# A helical minibinder on a rubrerythrin domain

The binder covered a largely helical surface of its target, a bacterial rubrerythrin diiron-binding domain-containing protein. One target helix offered a strip of methionine, leucine and threonine ending in a tryptophan, bordered by charged side chains. Another contributed a lysine and an arginine beside a small nonpolar patch.

Target sequence: MTTDNERESLAATFERHADEEGKILAEYRTLAEKMGDSDAGFLVDQILTEEEMHHLLLRTMAKWLRERPSGAGRTIPAQANRDELLRLTQTLRRHEQETINACRSLKAGLPGDDGDLLTTLLDAMALDSEKHHRLLQAVEGMLKP

The starting design, a 63-residue minibinder that met this surface with two helices: MTRVERIKLKVYELMLAAAEVWLANNPDASDEERGGFFSSLMQFQDQAFDVLDADDRRRRAAQ

Predicted structure:
């Protein structure tokens, strides 16, 4: 069982890591400024934004540990609409599988190898569609009685 | 796009990645367990946005 003291100790640990992430942000800002509009600067800008997000999430995790959620969730649509939403969700899951199949078919028609740009993008799109398919399965679970 | 909007987009992306990790780690989860996890994930996202919005208000007030 986690006591109030243990939760506070964990929350403090997350806050310490958030402070460390905050120090790194200044270094990333300096690097991004020095690189300007270059291709490398674009990548550093993406990393900087993600590090700002990491900092935010660590602070939020500390807050989450201190606060005991009530368990209240977002509302689910009324029953009459749930059946229609479920059917649409199932249709979209099938479309995601079709997209995965299409990406595989397009990839098979390319002359490229593992390092080819188009092959890589099609692999990424297929992975994205697999993720959507799994998330829609979770949505179906929320809509079923 | 503002700084806050860019960070929110990254949060949205990470929430979806976290959902995928959880589903991969819990392949036998029930519909109730999946619904509970995703409800908690959305509540966490809402709290993160509240923290970010509060931080942004403080930054703007200090300028």
């Amino acid at each position: 069982m986690t006591t109030d003291n243990e939760r506070e100790s964990l929350a403090a640990t997350f806050e310490r890591h958030a402070d460390e992430e905050g120090k790194i942000l200044a270094e990333y800002r300096t690097l991004a400024e020095k690189m300007g509009d270059s291709d490398a600067g674009f990548l550093v800008d993406q990393i900087l934004t993600e590090e700002e997000m990491h900092h935010l999430l660590l602070r939020t995790m500390a807050k989450w540990l201190r606060e005991r959620p009530s368990g209240a969730g977002r509302t689910i649509p009324a029953q009459a609409n749930r059946d229609e939403l479920l059917r649409l969700t199932q249709t979209l899951r099938r479309h995601e599988q079709e997209t995965i199949n299409a990406c595989r078919s397009l990839k098979a028609g390319l002359p490229g190898d593992d390092g080819d740009l188009l092959t890589t993008l099609l692999d990424a799109m297929a992975l994205d569609s697999e993720k959507h398919h799994r998330l829609l399965q979770a949505v179906e679970g929320m809509l079923k009685p | 796009m503002t700084r806050v909007e860019r960070i929110k987009l990254k949060v949205y992306e990470l929430m979806l990645a976290a959902a995928e990790v959880w589903l991969a780690n819990n392949p036998d989860a029930s519909d109730e367990e999946r619904g509970g996890f995703f409800s908690s994930l959305m509540q966490f996202q809402d709290q993160a946005f509240d923290v970010l919005d509060a931080d942004d208000r403080r930054r703007r007030a200090a300028q």

Every structure here, and every gain, loss or tie in binding, was computed rather than measured. Each mutant was made from the running best and compared with it.

## The polar rim at target Lys63 and Arg134

Predicted binding by the p.Gln47Arg mutant resembled that of the running best, at this point the starting design. Gln47, on the binder's second helix, had rested against target Thr60 and Lys63. Arginine kept Thr60, gave up Lys63 and hydrogen-bonded to the backbone of target Glu67, while binder Val51 picked up the lysine. These exchanges may have cancelled out, and glutamine stayed.

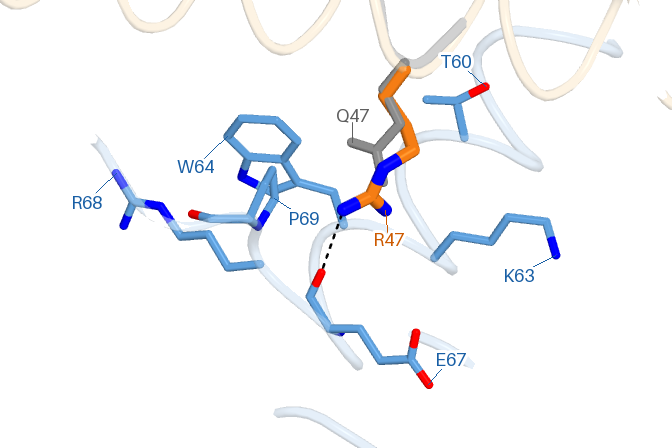
Position 47 in p.Gln47Arg, with the old side chain gray, the new one orange, and target residues including Thr60, Lys63 and Glu67 blue. These views use one predicted model apiece and draw its polar contacts as dashes; a bond that most other predictions lack is treated as absent in the text.

Computed against the running best, p.Glu20Lys came out strongly negative for binding. Glu20, on the binder's first helix, had lain against target Lys131 and Arg134 and formed a salt bridge with the arginine. The mutant could not be placed reliably on the target. Most likely the charge reversal both removed an attraction and pushed a positive group toward two others.

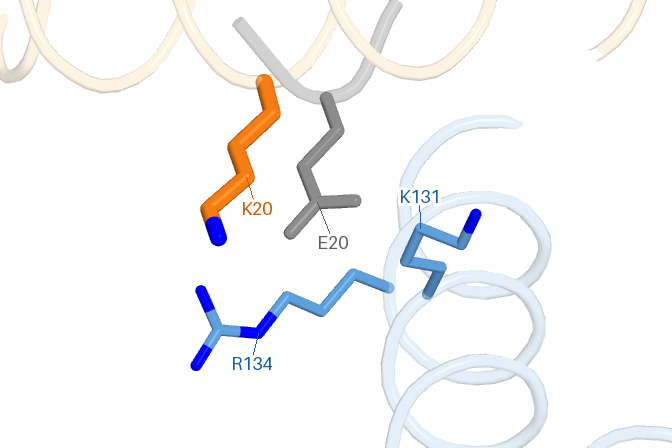
The p.Glu20Lys substitution beside target Lys131 and Arg134.

## The strip leading to target Trp64

The predicted effect of p.Ser40Met was stronger binding, and this mutant became the running best. Serine, on the second helix, had only grazed target Trp64, and methionine grazed both Trp64 and Arg68. A longer nonpolar side chain could cover some of the indole ring, and methionine favors a helix more than serine does, but such light contacts did not establish the cause.

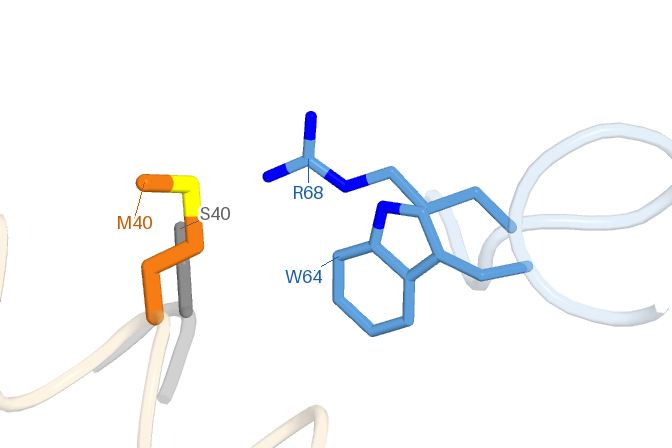
The p.Ser40Met substitution near target Trp64 and Arg68.

The p.Arg34Glu+p.Phe44Ile+p.Ala48Met+p.Leu52Met mutant was one to drop, predicted to bind far worse. Binder Phe44 had been seated among target Leu57, Thr60, Met61 and Trp64. Further along the second helix, Ala48 had met target Leu56 and Thr60, and Leu52 had shared that leucine, whereas binder Arg34 only brushed target Gln137. No dependable model of the complex emerged. Removing the ring while crowding the alanine's site could have spoiled the fit, though the four effects could not be separated.

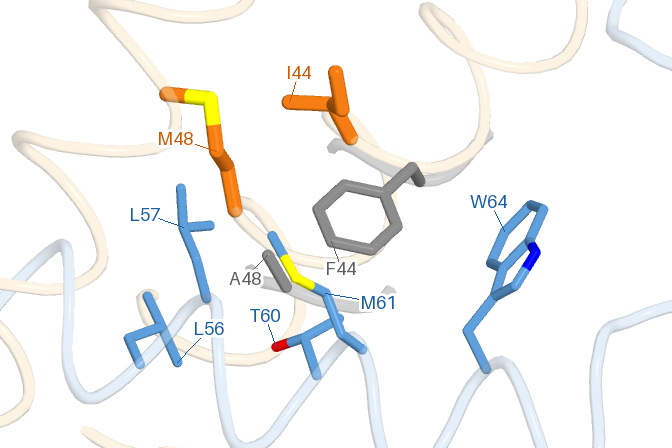
The p.Phe44Ile and p.Ala48Met substitutions, overlaid on the earlier pose, with target Leu56, Leu57, Thr60, Met61 and Trp64.

Assessed against the target, p.Ile7Lys+p.Leu23Val+p.Arg34Leu+p.Gln47Ser showed a large loss in predicted affinity. Binder Ile7 had leaned on target Glu52 and Met53, and binder Gln47 on target Thr60 and Lys63. Positions 23 and 34 had been at the fringe, near target Arg134 and Gln137. The mutant's placement was uncertain, leaving several suspects: a charge at a nonpolar contact, a serine too short to replace glutamine, and a valine less suited to a helix than leucine.

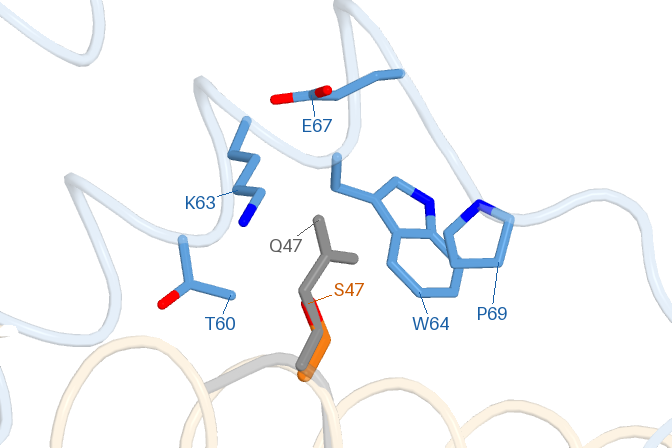
The p.Gln47Ser substitution, overlaid on the earlier pose, near target Thr60, Lys63 and Trp64.

Modelled binding by p.Arg6Ala+p.Phe38Val+p.Gln47Glu+p.Val51Met surpassed that of the running best, and all four substitutions were carried forward. Binder Glu47 formed a salt bridge with target Lys63, which glutamine had merely lain against, and traded contact with target Thr60 for Trp64. Where binder Val51 had reached only target Leu56, methionine also stretched across Arg59, Thr60 and Lys63. Binder Val38 kept the phenylalanine's contact with target Met142 and added Ala138, while position 6 still only skimmed target Thr49.

Elsewhere, binder Leu23 and Ala24 settled onto target Leu135 and Arg134, respectively. Binder Leu14 and Phe44 let go of target Leu57, and binder Gln43 left target Trp64. The new charge pair and the methionine's reach were plausible sources of the gain, but this mutant did not isolate either.

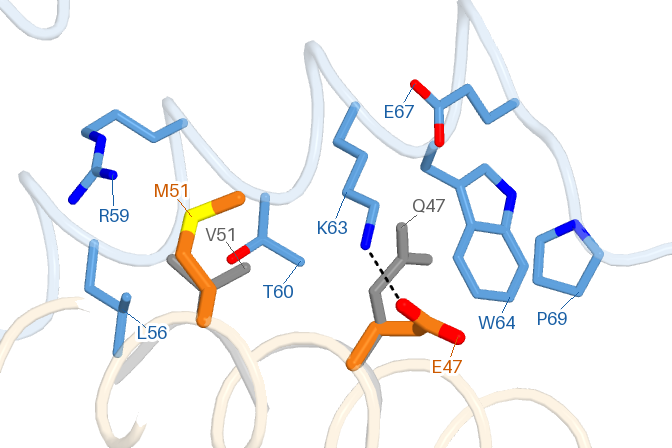
The p.Gln47Glu and p.Val51Met substitutions along target Leu56, Arg59, Thr60, Lys63 and Trp64.

## Behind the contact face

For p.Val21Leu, the computed comparison with the running best was positive for binding, and leucine was kept. Neither side chain at this first-helix position made a lasting contact with the target, so the interface did not explain the result. Leucine, which lacks valine's branch next to the backbone, may have steadied the helix or improved the binder's internal packing.

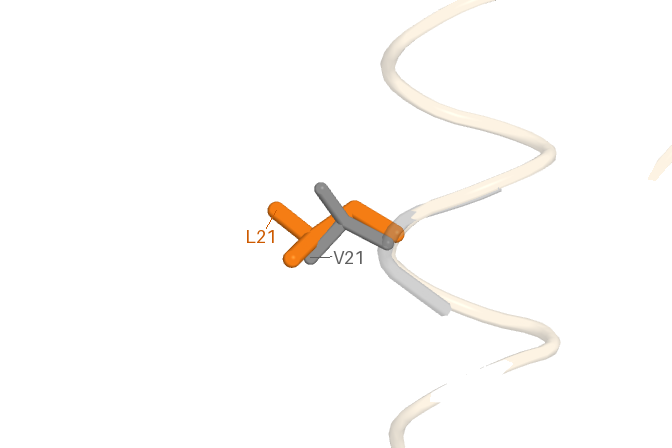
The p.Val21Leu substitution, with no target residue close enough to be drawn.

## Salt bridges and their nonpolar neighbors

The expected effect of p.Arg34Tyr+p.Gly35Ala+p.Phe44Val+p.Glu47Val was weaker binding. Two marginal binder positions made fuller contact, Tyr34 with target Arg134, Gln137 and Ala138, and Ala35 with target Ala138, Gly141 and Met142. However, binder Val44 held only target Trp64, losing Thr60 and Met61, and binder Val47 lay against target Thr60, Lys63 and Trp64 without the salt bridge.

The first helix's contacts also shifted. Target Leu57 passed from binder Val11 to Leu14 and Met15, target Leu135 passed from binder Leu23 to Leu16, and binder Ala24 left target Arg134. The added packing apparently could not repay what was given up.

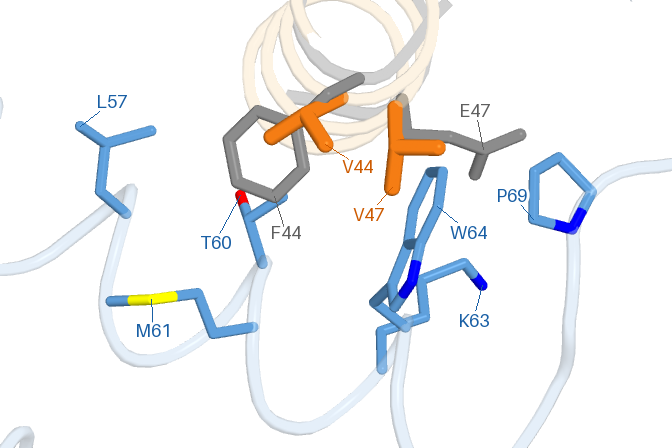
The p.Glu47Val and p.Phe44Val substitutions with target Thr60, Met61, Lys63 and Trp64.

The p.Ile7Phe+p.Glu20Asp+p.Ser39Val+p.Met51Gln mutant was discarded, with much poorer predicted binding and no trustworthy pose. Aspartate kept the charge at binder position 20 but may have fallen short of target Arg134. Glutamine put a polar amide where methionine had spanned target Leu56 to Lys63, and phenylalanine added bulk by target Glu52 and Met53. Binder Ser39 had scarcely reached target Met142. Any of these changes could have contributed.

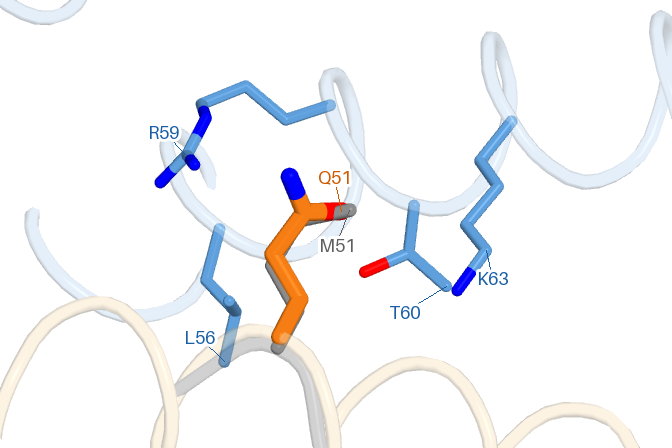
The p.Met51Gln substitution, overlaid on the earlier pose, with target Leu56, Arg59, Thr60 and Lys63.

Modelled against the target, p.Glu47Leu gave a loss in affinity. Glutamate had paired with target Lys63 and touched Trp64 and Pro69. Leucine lay against target Thr60, Lys63 and Trp64, while binder Gln43 regained target Trp64 and binder Met51 lost target Leu56. This suggested that the salt bridge was worth more than nonpolar bulk here. Charge was probably not everything, since arginine had earlier matched glutamine, perhaps helped by its backbone hydrogen bond.

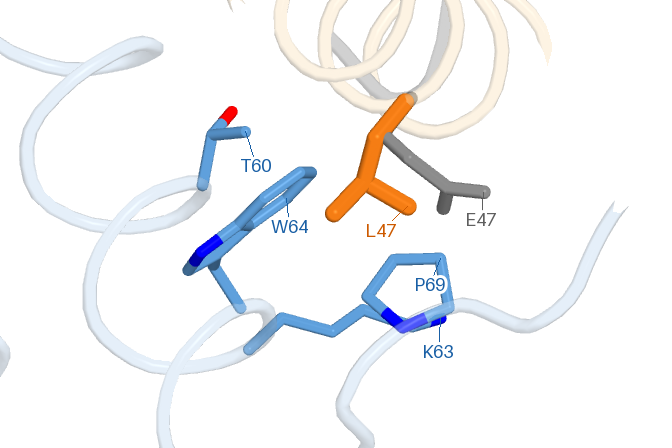
The p.Glu47Leu substitution among target Thr60, Lys63, Trp64 and Pro69.

Predicted binding by the p.Glu20Phe mutant trailed that of the running best. The ring kept contact with target Lys131 and Arg134 and added Glu130, and binder Leu16 gained target Leu135, but the salt bridge to the arginine was gone. The setback was milder than with lysine, as would fit a neutral residue that forfeited the attraction without adding repulsion.

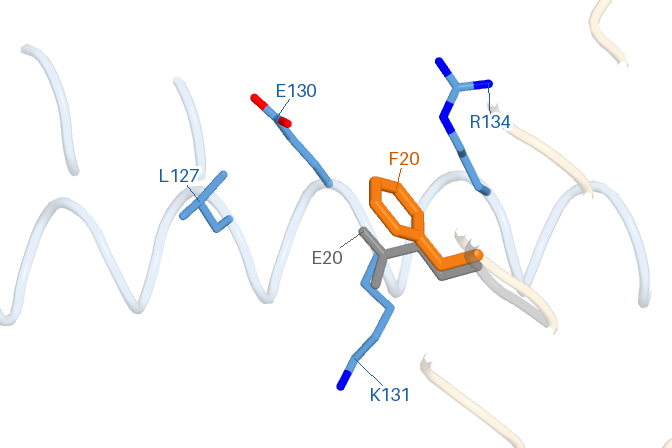
The p.Glu20Phe substitution beside target Leu127, Glu130, Lys131 and Arg134.

## Nonpolar contacts at target Met53, Leu135 and Trp64

Computed against the running best, p.Ile7Tyr+p.Val11Phe+p.Met40Tyr+p.Arg58Asp was strongly negative for binding. Binder Ile7 had fitted against target Glu52 and Met53, binder Val11 against target Met53 and Leu57, and binder Met40, by now, against target Trp64. No reliable pose was found, and three aromatic rings may have been too bulky for these sites. Aspartate at binder position 58 should have relieved a repulsion with target Arg59, but any such benefit was hidden.

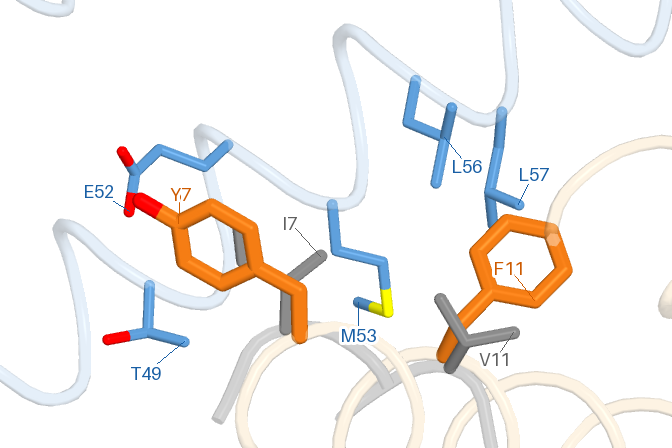
The p.Ile7Tyr and p.Val11Phe substitutions, overlaid on the earlier pose, near target Glu52, Met53 and Leu57.

The predicted effect of p.Leu16Gly was that binding weakened. Both residues made only glancing contact with target Lys131 and Leu135, although binder Asp31 lost its packing against target Lys144. With so little changed locally, the likelier explanation was that glycine's flexibility loosened the binder's first helix.

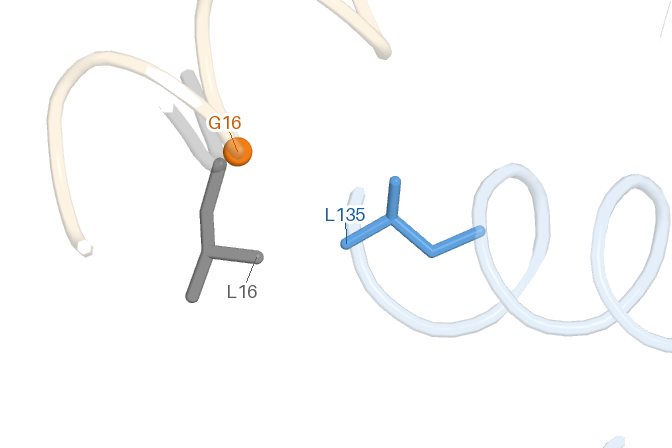
The p.Leu16Gly substitution near target Leu135.

The p.Met40Leu mutant brought no gain and no loss in predicted binding, so methionine remained. Leucine rested on target Trp64 as methionine had, suggesting that a medium-sized, helix-favoring nonpolar residue was enough and that the sulfur added nothing special.

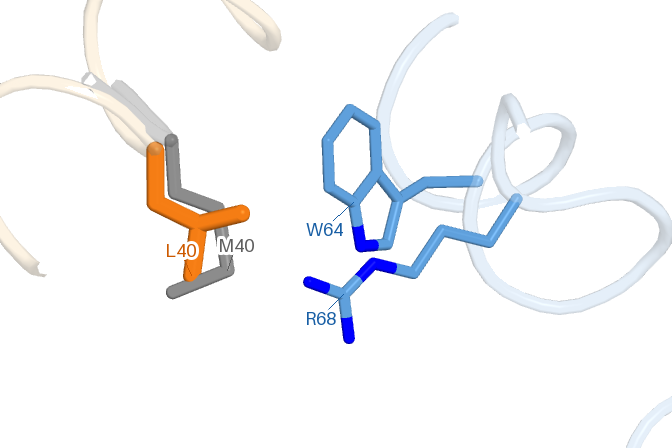
The p.Met40Leu substitution beside target Trp64 and Arg68.

Evaluated against the target, p.Phe44Leu showed a loss in computed affinity. Leucine retained target Thr60 and Trp64 but no longer reached Met61. Binder Met40 also came off target Trp64, although binder Gln43 moved onto it and binder Met15 met target Leu57. Being nonpolar seemed insufficient at position 44, where the larger, flat ring probably filled the site better.

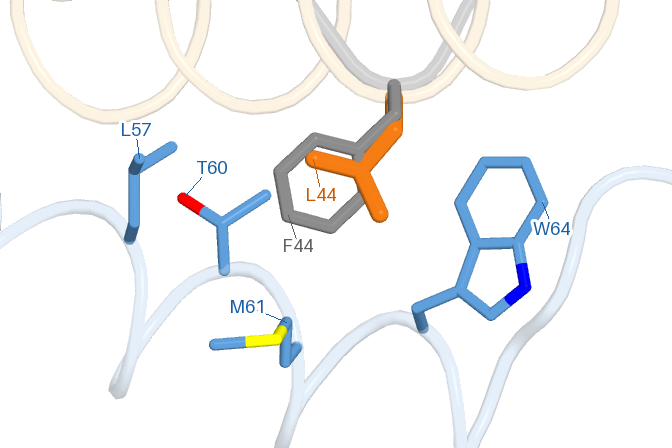
The p.Phe44Leu substitution among target Leu57, Thr60, Met61 and Trp64.

## The acidic end at target Glu50 and Glu52

Modelled binding by p.Ile7Val resembled that of the running best, and isoleucine stayed. Valine preserved the contacts with target Glu52 and Met53, so isoleucine's extra carbon appeared to contribute little.

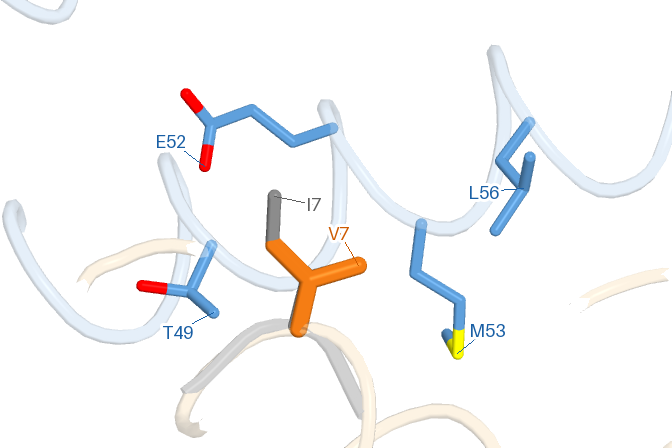
The p.Ile7Val substitution with target Thr49, Glu52, Met53 and Leu56.

For p.Lys10Trp+p.Glu20Gln+p.Glu47Tyr+p.Asp55Tyr, the computed outcome against the running best was sharply negative for binding. Each substitution removed a salt bridge, respectively to target Glu50, Arg134, Lys63 and Arg59. Binder Lys10 had also hydrogen-bonded to target Gln46 and lain along Thr49 and Met53. The mutant had no convincing placement, plausibly because it lost charge pairs across the interface while taking on three large rings. No single substitution could be blamed.

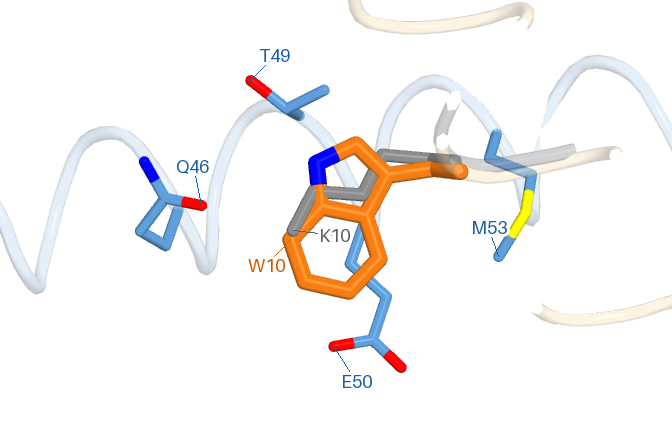
The p.Lys10Trp substitution with target Gln46, Thr49, Glu50 and Met53.

## The whole interface

The overall best was p.Arg6Ala+p.Val21Leu+p.Phe38Val+p.Ser40Met+p.Gln47Glu+p.Val51Met. It was predicted to bind far better than the starting design, and its interface was modelled with confidence.

Final sequence: MTRVEAIKLKVYELMLAAAELWLANNPDASDEERGGFVSMLMQFQDEAFDMLDADDRRRRAAQ

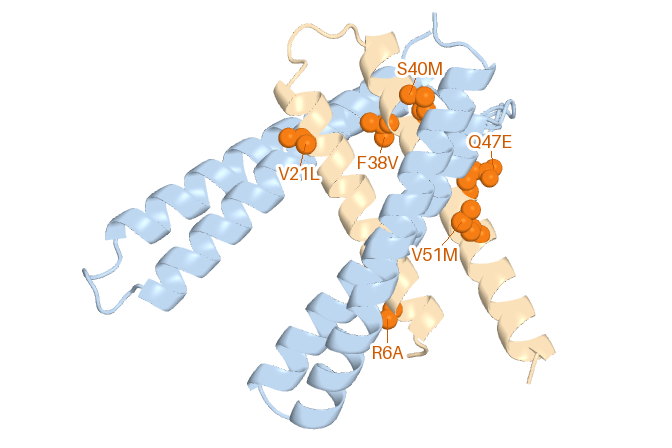
The final complex, with the target pale blue, the binder pale orange and the side chains that differ from the start as orange spheres.

The predictions favored a binder that covered the target's Met53-to-Trp64 strip with well-fitted nonpolar side chains. On the binder, that meant phenylalanine at position 44, methionine or leucine at 40, and isoleucine or valine at 7. Binder Met51 also spanned the strip, and binder Val38 covered target Ala138 and Met142, though both arrived within a group of substitutions. Leucine was preferred to valine at binder position 21 and to glycine at 16, perhaps for the sake of the helix.

Around this core, the predictions favored complementary charges, most clearly binder Glu20 against target Arg134 and binder Glu47 against target Lys63. Binder Arg3, Lys10, Asp31, Asp46 and Asp55 also formed salt bridges in the final model, but none was tested alone. The things to avoid were a positive charge at binder position 20, nonpolar replacements for either glutamate, a smaller residue at 44 and glycine at 16. Less certainly, because it was tried only in combinations, aromatic bulk at binder positions 7, 10 and 11 was also disfavored.